# Designing an antibody against a TrmB family regulator

The target is a TrmB family transcriptional regulator from Eubacteriales, possibly a single domain of it: MKAQFITAEEVQDVLGVSRSKAYQIVQGMNRELKAQGFITISGKCPIAYFRKKFYGLEFDQNDRITPAPCSA

The starting binder is an antibody Fv: VH: QVQLVQSGAEVKKPGASVKLSCKASGFTFTRYNISWVRQAPGQGLEWMGEILPEYGLPNYAQKFQGRVTITADTSTSTAYMELSSLRSEDTAVYYCARDALYDSSSPPLGITFLLDSWGQGTLVTVSS VL: DIQMTQSPSSLSASVGDKVTITCHASQGISSLLAWYQQKPGKAPKPLIYAASNLQSGVPSRFSGGGSGADYTLTISSLQPEDFATYYCQQNGRNPSTFGQGTKVEIK

A model of the two together, with the target as the first chain:
Amino acid sequence: MKAQFITAEEVQDVLGVSRSKAYQIVQGMNRELKAQGFITISGKCPIAYFRKKFYGLEFDQNDRITPAPCSA
Amino acid sequence: QVQLVQSGAEVKKPGASVKLSCKASGFTFTRYNISWVRQAPGQGLEWMGEILPEYGLPNYAQKFQGRVTITADTSTSTAYMELSSLRSEDTAVYYCARDALYDSSSPPLGITFLLDSWGQGTLVTVSS
Amino acid sequence: DIQMTQSPSSLSASVGDKVTITCHASQGISSLLAWYQQKPGKAPKPLIYAASNLQSGVPSRFSGGGSGADYTLTISSLQPEDFATYYCQQNGRNPSTFGQGTKVEIK
């Protein structure tokens, strides 16, 4: 089954950022979600929200930002 | 108004340590990485490390690993950088800067990865 | 570490000239590149974030471009206040690294 959350450590691995930057990113996304009335969990955020925020700025294995694949 | 106010100039002997402060105001201190960057006379900018104050999570450039300690005091909104075993090559202006890594109001998609506010700098002189 | 190499290291130009500064990263940095302006005795001032986005309050004569490993800062018509040293920074990959700087001097 697919995980429904992405942790700051996983964000660090996916984006190649430092640990402190990964936590800053998760903290920021959770702050946005909390402002929208969602319940948040410290240290991780819903993976669907993470993918939505990075939908147009997808990192490939060569550190290029690419569009997300079009869904049919 | 976002401000970072740094401690005053220091004169040190080789082998000593220095601890610099960076007092933040005008923003929620715990939400932003604070970076430390130095500049030797006539030289370029050199990134030393960063800390996310809410979690107390420092990250250091390898060059400074073992000599630098970056901390934050959330009760006073103040970041600190301590550099030990000083040598003449450590003579520089030391800056703190706020990393606006993520800002939902900034296009595109809120990712900035920008040091958007800098302190005034602190001159540290290491001389025998 | 990702090395950031700026070209040229210095240049002389006249008011009104078009100036282009390049920044080469030793690996791709996914457009997570910033540009800063620094005048003597002052802290650096942010100009450009995410390769091409102009920081608030920065004049429109400044623009940024590039992708992957190669980026540019362009000043379309140099003004007297633009004589300064310019730095690029990659701030996505750990550790963050700066270019060595490009000094823009009056001719």
């Amino acid at each position: 089954m697919k995980a429904q959350f992405i942790t700051a450590e996983e964000v660090q691995d996916v984006l190649g950022v430092s640990r402190s930057k990964a936590y800053q990113i998760v903290q920021g996304m959770n702050r946005e979600l909390k402002a929208q009335g969602f319940i948040t969990i410290s240290g991780k955020c819903p993976i669907a929200y993470f993918r939505k925020k990075f939908y147009g700025l997808e990192f490939d294995q060569n550190d290029r930002i690419t569009p997300a694949p079009c869904s049919a | 108004q976002v401000q970072l106010v740094q401690s005053g100039a220091e004169v040190k002997k080789p082998g000593a340590s220095v601890k610099l402060s960076c007092k933040a105001s005008g923003f929620t201190f715990t939400r932003y990485n604070i970076s430390w960057v130095r500049q030797a006379p006539g030289q370029g900018l050199e990134w030393m490390g960063e800390i996310l104050p809410e979690y107390g999570l420092p990250n250091y450039a390898q060059k400074f690993q073992g000599r630098v300690t970056i901390t934050a005091d959330t009760s006073t909104s103040t970041a600190y950088m301590e550099l030990s075993s000083l040598r003449s090559e450590d003579t520089a202006v030391y800056y703190c800067a706020r990393d606006a890594l993520y800002d939902s109001s900034s296009p595109p998609l809120g990712i900035t990865f920008l040091l958007d506010s800098w302190g005034q700098g602190t001159l540290v002189t290491v001389s025998s | 570490d990702i090395q950031m190499t700026q070209s040229p290291s210095s240049l002389s130009a006249s008011v009104g000239d078009k100036v282009t500064i390049t920044c080469h990263a030793s690996q791709g940095i996914s457009s997570l590149l910033a540009w800063y302006q620094q005048k003597p005795g002052k802290a650096p001032k942010p100009l450009i974030y995410a390769a091409s986005n102009l920081q608030s309050g920065v004049p429109s004569r400044f623009s940024g471009g590039g992708s992957g490993a190669d980026y540019t800062l362009t000043i379309s018509s140099l003004q007297p206040e633009d004589f300064a040293t310019y730095y690029c920074q990659q701030n996505g990959r750990n550790p963050s690294t700066f270019g060595q700087g490009t000094k823009v001097e009056i001719k």

The site centers on the target's largely helical stretch from S18 to E32, together with K53, F54 and Y55. Binder residues carry H: or L: for the heavy or light chain, target residues have no prefix, and numbering is sequential along each chain.

Every structure and binding outcome here is computed, not measured. Each trial mutates the template, meaning the best design so far.

## Along the target's S20 and Q24

Q: In which direction does H:L52->N/H:D103->F push binding? The leucine rests against Y23 and Q24, while the aspartate has no consistent partner.

A: Upward, by prediction, and this becomes the template. H:N52 hydrogen-bonds to Q27 and the S20 backbone, and H:F103 lies against G28, M29, E32 and K53. The polar links, the newly covered surface or both could be responsible.

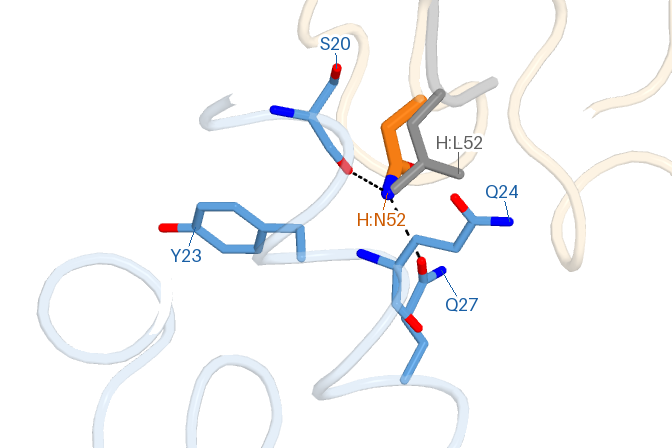
H:L52->N with the old side chain in gray, the new one in orange, and target S20, Y23, Q24 and Q27 in blue. Each close-up shows one of several predicted models, with close polar atoms joined by dashes; only those that persist from model to model count as bonds in the text.

Q: Is the interaction likely to be reinforced by H:L57->T, where leucine contacts R19 and Y23?

A: No, it is predicted to be left as is, and the template stays. Threonine keeps R19, loses Y23 and hydrogen-bonds to S20 through its backbone. These and nearby exchanges may roughly cancel.

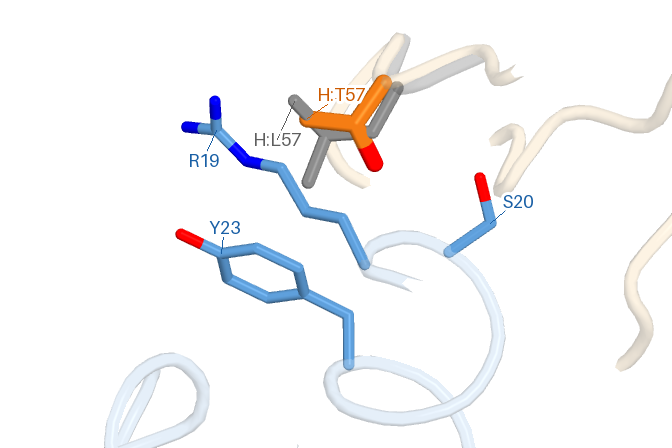
H:L57->T beside target R19, S20 and Y23.

Q: H:L101 packs against Q24 and I25. Would H:L101->T hurt how this binder sticks?

A: Yes, it is predicted to hurt. Threonine forms a hydrogen bond to Q24 but gives up the packing, suggesting that nonpolar coverage is worth more here than another polar link.

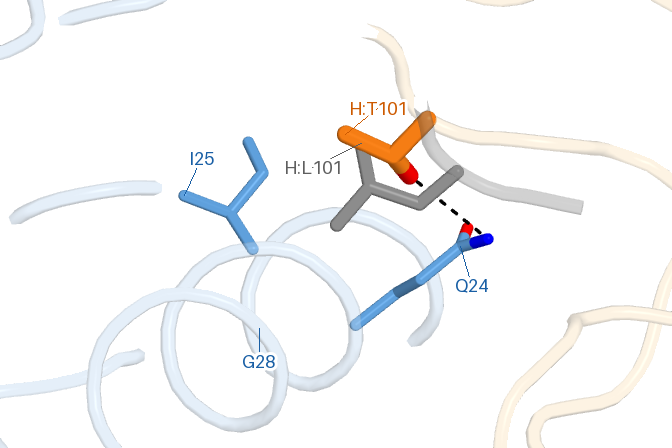
H:L101->T beside target Q24, I25 and G28.

Q: H:N33 hydrogen-bonds to Q24 and the S20 backbone, and H:P107 sits against target Y55. Quick check on H:N33->S/H:P107->H: gain, loss, or wash?

A: A large predicted loss. No reliable bound arrangement emerges, so there are no new contacts to read. Serine may be too short for asparagine's bonds, or losing proline may loosen CDR-H3.

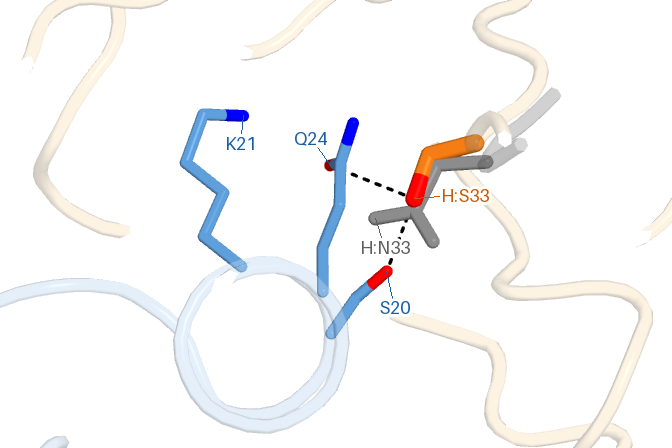
H:N33->S beside target S20, K21 and Q24.

## Around the target's K21 and I25

Q: In what direction, if any, would H:L101->H/L:N91->W move binding? The leucine covers Q24 and I25, and the asparagine hydrogen-bonds to K21.

A: Sharply downward, as modelled. Histidine only grazes Q24, G28 and R31, while tryptophan leans on K21 without the hydrogen bond. Lost packing on I25 would fit the H:L101->T result, though the bulky tryptophan may also contribute.

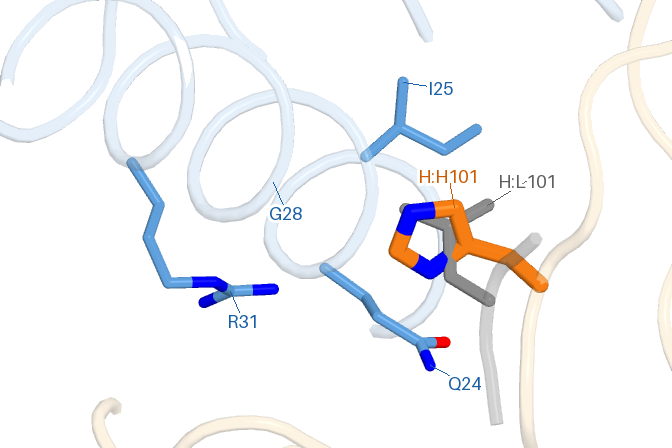
H:L101->H beside target Q24, I25, G28 and R31.

Q: H:F113 lies across K21, Q24 and I25. Does the H:F113->H variant bind more tightly or more loosely than the template?

A: Far more loosely, the prediction says, and its placement on the target is uncertain. Since this is the only mutation, the position seems to need a hydrophobic surface that histidine's smaller, polar ring cannot supply.

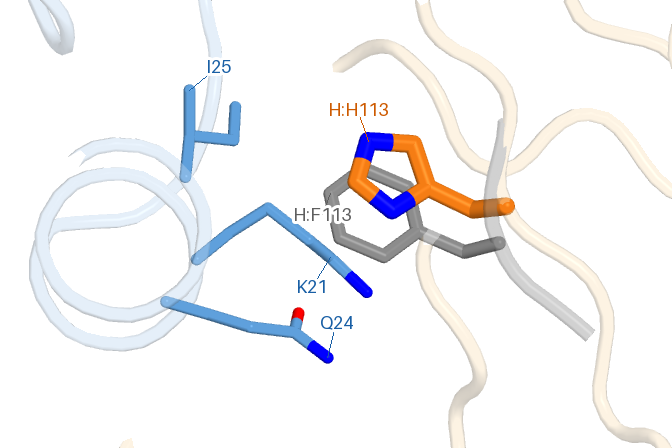
H:F113->H beside target K21, Q24 and I25.

Q: Which way does H:E50->S/L:N91->F push binding? The glutamate hydrogen-bonds to S18 and S20 and forms a salt bridge with K21, which also hydrogen-bonds to the asparagine.

A: Steeply downward in the prediction, with no trustworthy complex to inspect. Stripping polar partners from the charged K21 is a plausible cause, but the two mutations' effects cannot be separated.

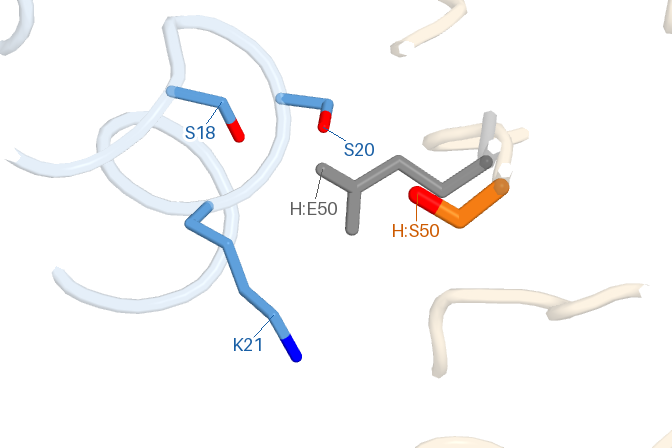
H:E50->S beside target S18, S20 and K21.

## CDR-H1 and the target's Q24 and R31

Q: H:Y32 only brushes Q24. Is H:Y32->E likely to reinforce the interaction?

A: Yes, it is predicted to, and the mutation joins the template. Glutamate hydrogen-bonds to Q24, probably turning a marginal contact into a useful one, since a carboxylate readily accepts a bond from glutamine's amide.

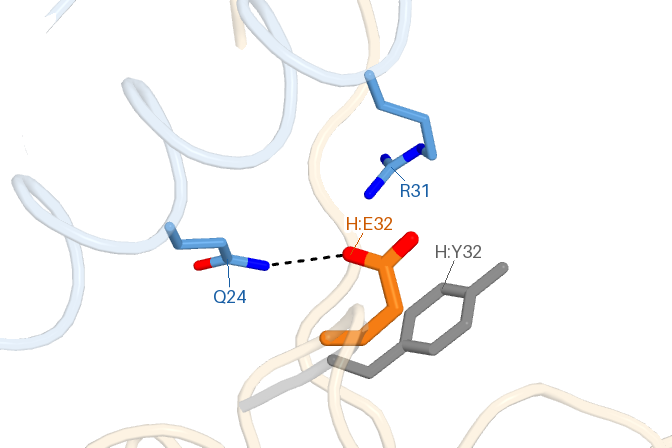
H:Y32->E beside target Q24 and R31.

Q: Would H:R31->D/H:G56->N/L:N91->D hurt binding? H:R31 presses against the like-charged target R31, H:G56 makes no lasting contact, and L:N91 hydrogen-bonds to K21.

A: No, it is expected to help, and all three mutations enter the template. H:D31 forms a salt bridge with R31 and L:D91 forms one with K21, while H:N56 has no stable partner. Better charge matching probably outweighs the hydrogen bonds lost from H:N33 to the S20 backbone and from H:E54 to Q27, though no single mutation can be credited.

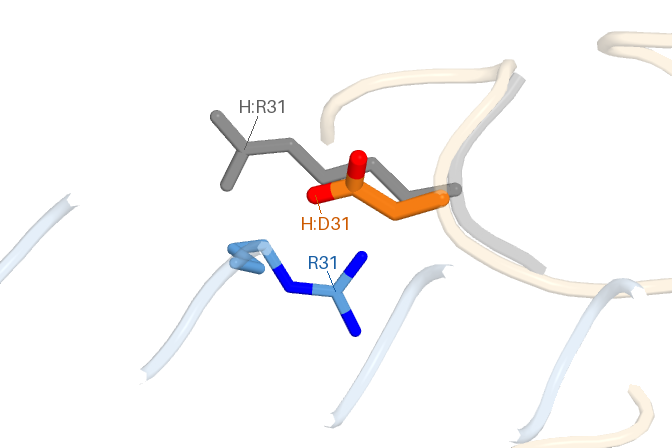
H:R31->D beside target R31.

Q: Is H:E32->D/H:N33->D/L:G92->A a gain, a loss, or a wash? Both heavy-chain residues hydrogen-bond to Q24, and the glycine skims G16, V17, S18 and K21.

A: A heavy computed loss. H:D32 still bonds to Q24, H:D33 bonds to S20 instead, and the alanine lightly touches L15 and G16. H:E50 stops packing against S20. These modest shifts do not explain so large a drop.

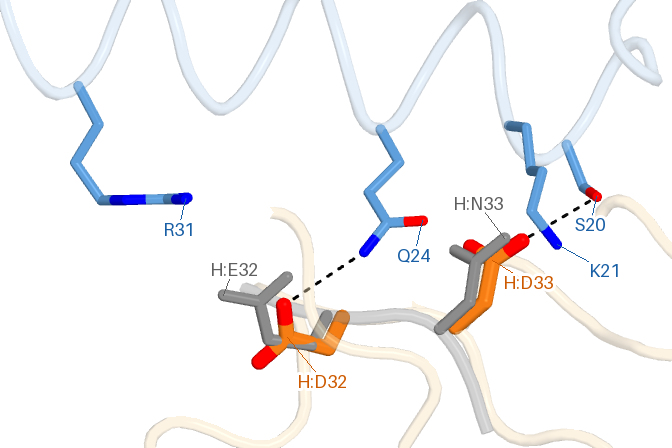
H:E32->D/H:N33->D beside target S20, K21, Q24 and R31.

Q: In what direction, if any, would H:N33->T/H:Y55->Q/L:R93->S move binding? The asparagine hydrogen-bonds to Q24, the tyrosine covers Y23 and Q27 and bonds to S42, and the arginine hardly reaches G16.

A: Downward, by prediction. Threonine keeps a bond to Q24 and serine stays peripheral, but glutamine retains only Y23, and H:E50 loses its bond to S20. Removing the aromatic ring is one possible cause.

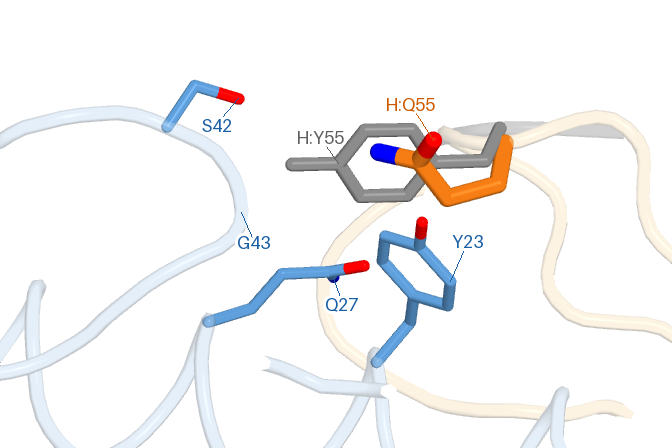
H:Y55->Q beside target Y23, Q27, S42 and G43.

## The CDR-H2 and CDR-H3 contacts

Q: H:E50 hydrogen-bonds to S18 and S20 and pairs with the charge of K21. Does H:E50->I bind more tightly or more loosely than the template?

A: More loosely, as computed. Isoleucine touches K21 but can neither balance its charge nor bond to the serines. Nearby binder residues gain hydrogen bonds to S20, apparently without making up the difference.

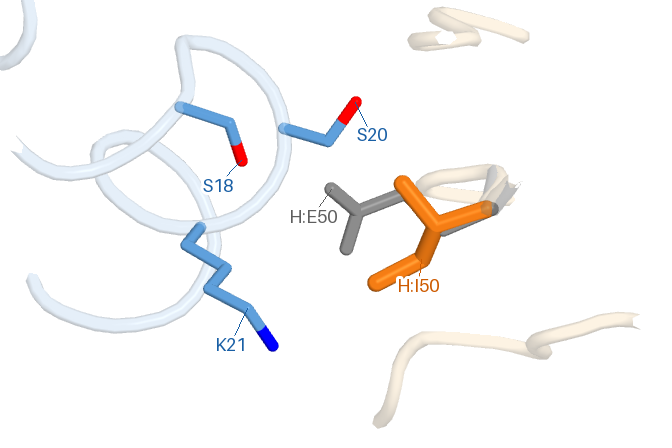
H:E50->I beside target S18, S20 and K21.

Q: In which direction does H:G110->Q push binding? The glycine shares a backbone-to-backbone hydrogen bond with K53.

A: Nowhere much: predicted binding stays put, as does the template. Glutamine trades that bond for packing against K53 and F54, seemingly an even exchange.

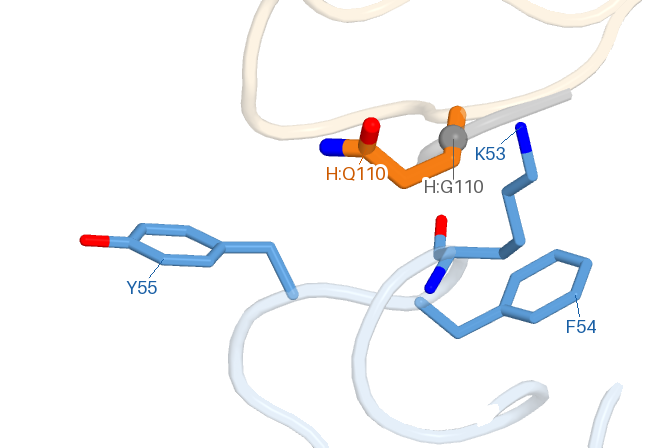
H:G110->Q beside target K53, F54 and Y55.

Q: Is H:N33->F/H:L57->E/H:D99->E likely to reinforce the interaction? H:N33 hydrogen-bonds to Q24, and H:L57 contacts R19, S20 and Y23. H:D99 pairs with K21 and bonds to Q24 through its backbone.

A: No, binding is predicted to be badly undermined. H:E99 keeps the aspartate's links and H:E57 gains a salt bridge with R19, but H:F33 meets S20 and Q24 without hydrogen bonding. Bonds from H:T30 to Q27, H:E32 to Q24 and H:E50 to S18 vanish, although others form. The bulky ring may disrupt this polar network, or the other mutations may shift the fit.

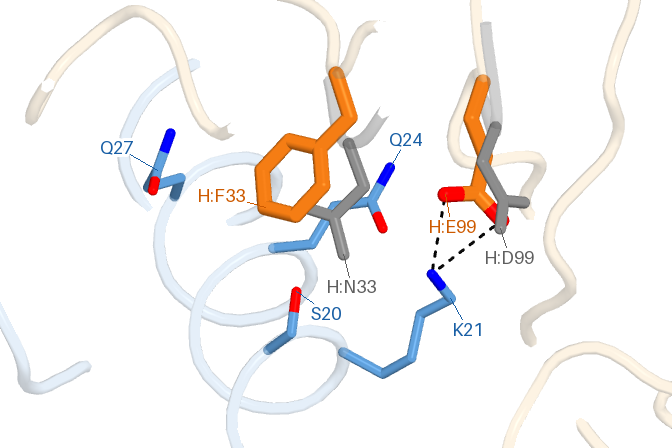
H:N33->F/H:D99->E beside target S20, K21, Q24 and Q27.

Q: Would H:Y55->K/H:F113->R hurt how the binder sticks? The tyrosine engages Y23, Q27 and S42, and the phenylalanine covers K21, Q24 and I25.

A: Yes, it is predicted to hurt greatly, leaving no dependable binding geometry. Arginine would put positive charge near K21 and the nonpolar I25. As with H:F113->H, lost hydrophobic packing is a likely factor, though the new lysine may add to it.

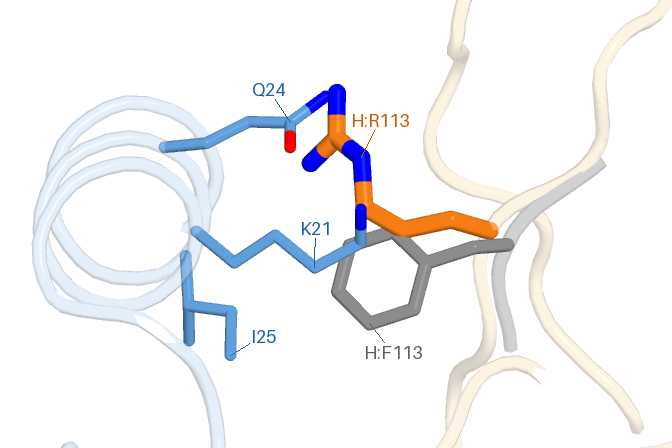
H:F113->R, laid onto the template's pose, beside target K21, Q24 and I25.

Q: Quick check on H:Y55->F, where the ring rests on Y23 and Q27 and the residue hydrogen-bonds to S42: gain, loss, or wash?

A: A predicted wash, so the template keeps tyrosine. Phenylalanine preserves the packing without the S42 bond, and H:N33 regains its bond to the S20 backbone. The ring appears to matter more than the hydroxyl.

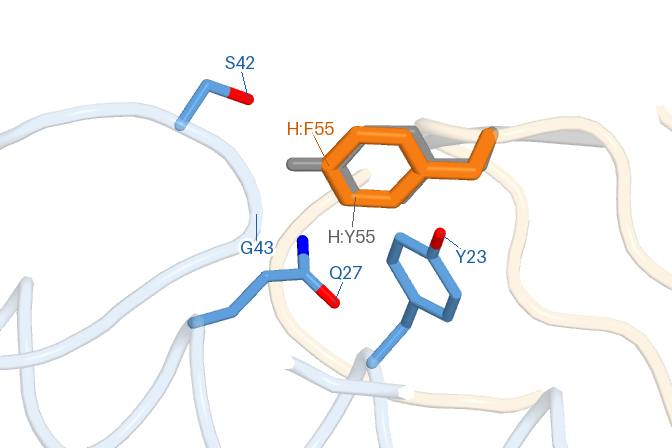
H:Y55->F beside target Y23, Q27, S42 and G43.

## The whole interface

The best design carries H:R31->D/H:Y32->E/H:L52->N/H:G56->N/H:D103->F/L:N91->D and is predicted to bind far better than the starting antibody, with a confidently modelled interface.

Its sequence is: VH: QVQLVQSGAEVKKPGASVKLSCKASGFTFTDENISWVRQAPGQGLEWMGEINPEYNLPNYAQKFQGRVTITADTSTSTAYMELSSLRSEDTAVYYCARDALYFSSSPPLGITFLLDSWGQGTLVTVSS VL: DIQMTQSPSSLSASVGDKVTITCHASQGISSLLAWYQQKPGKAPKPLIYAASNLQSGVPSRFSGGGSGADYTLTISSLQPEDFATYYCQQDGRNPSTFGQGTKVEIK

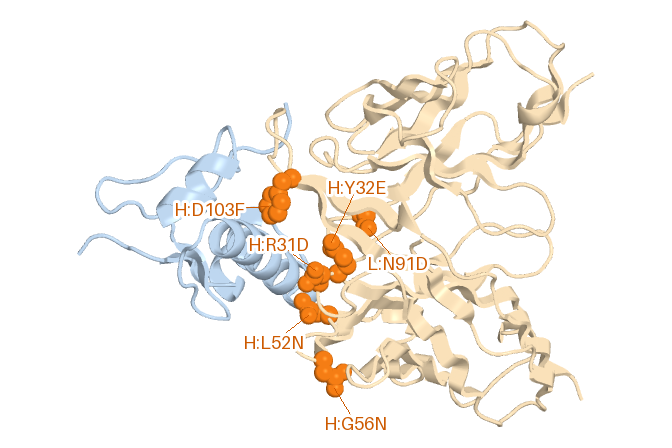
The final complex, with the target in pale blue, the binder in pale orange, and side chains that differ from the start as orange spheres.

Q: What does this target want from a binder?

A: The predictions favor acidic side chains facing its positive charges: H:E50, H:D99 and L:D91 around K21, and H:D31 opposite R31. Along S20, Q24 and Q27 they favor hydrogen-bonding partners, namely H:E32, H:N33 and H:N52.

They also favor hydrophobic coverage, with H:L101 and H:F113 over Q24 and I25, H:F103 against G28 and M29, and an aromatic ring at H:55 against Y23 and Q27. Single mutations give the clearest support for H:E32, H:E50, H:L101 and H:F113. The other preferences rest largely on grouped mutations and modelled contacts. Threonine at H:57, glutamine at H:110 and phenylalanine at H:55 are tolerated without predicted gain.

The predictions argue against polar or charged replacements at H:101 and H:113, and against removing the acid at H:50. Every variant that replaces H:N33 or puts an aromatic residue at L:91 also fares worse, although each carries other mutations. A new hydrogen bond or salt bridge is no guarantee of better predicted binding when existing packing or bonds are lost along with it.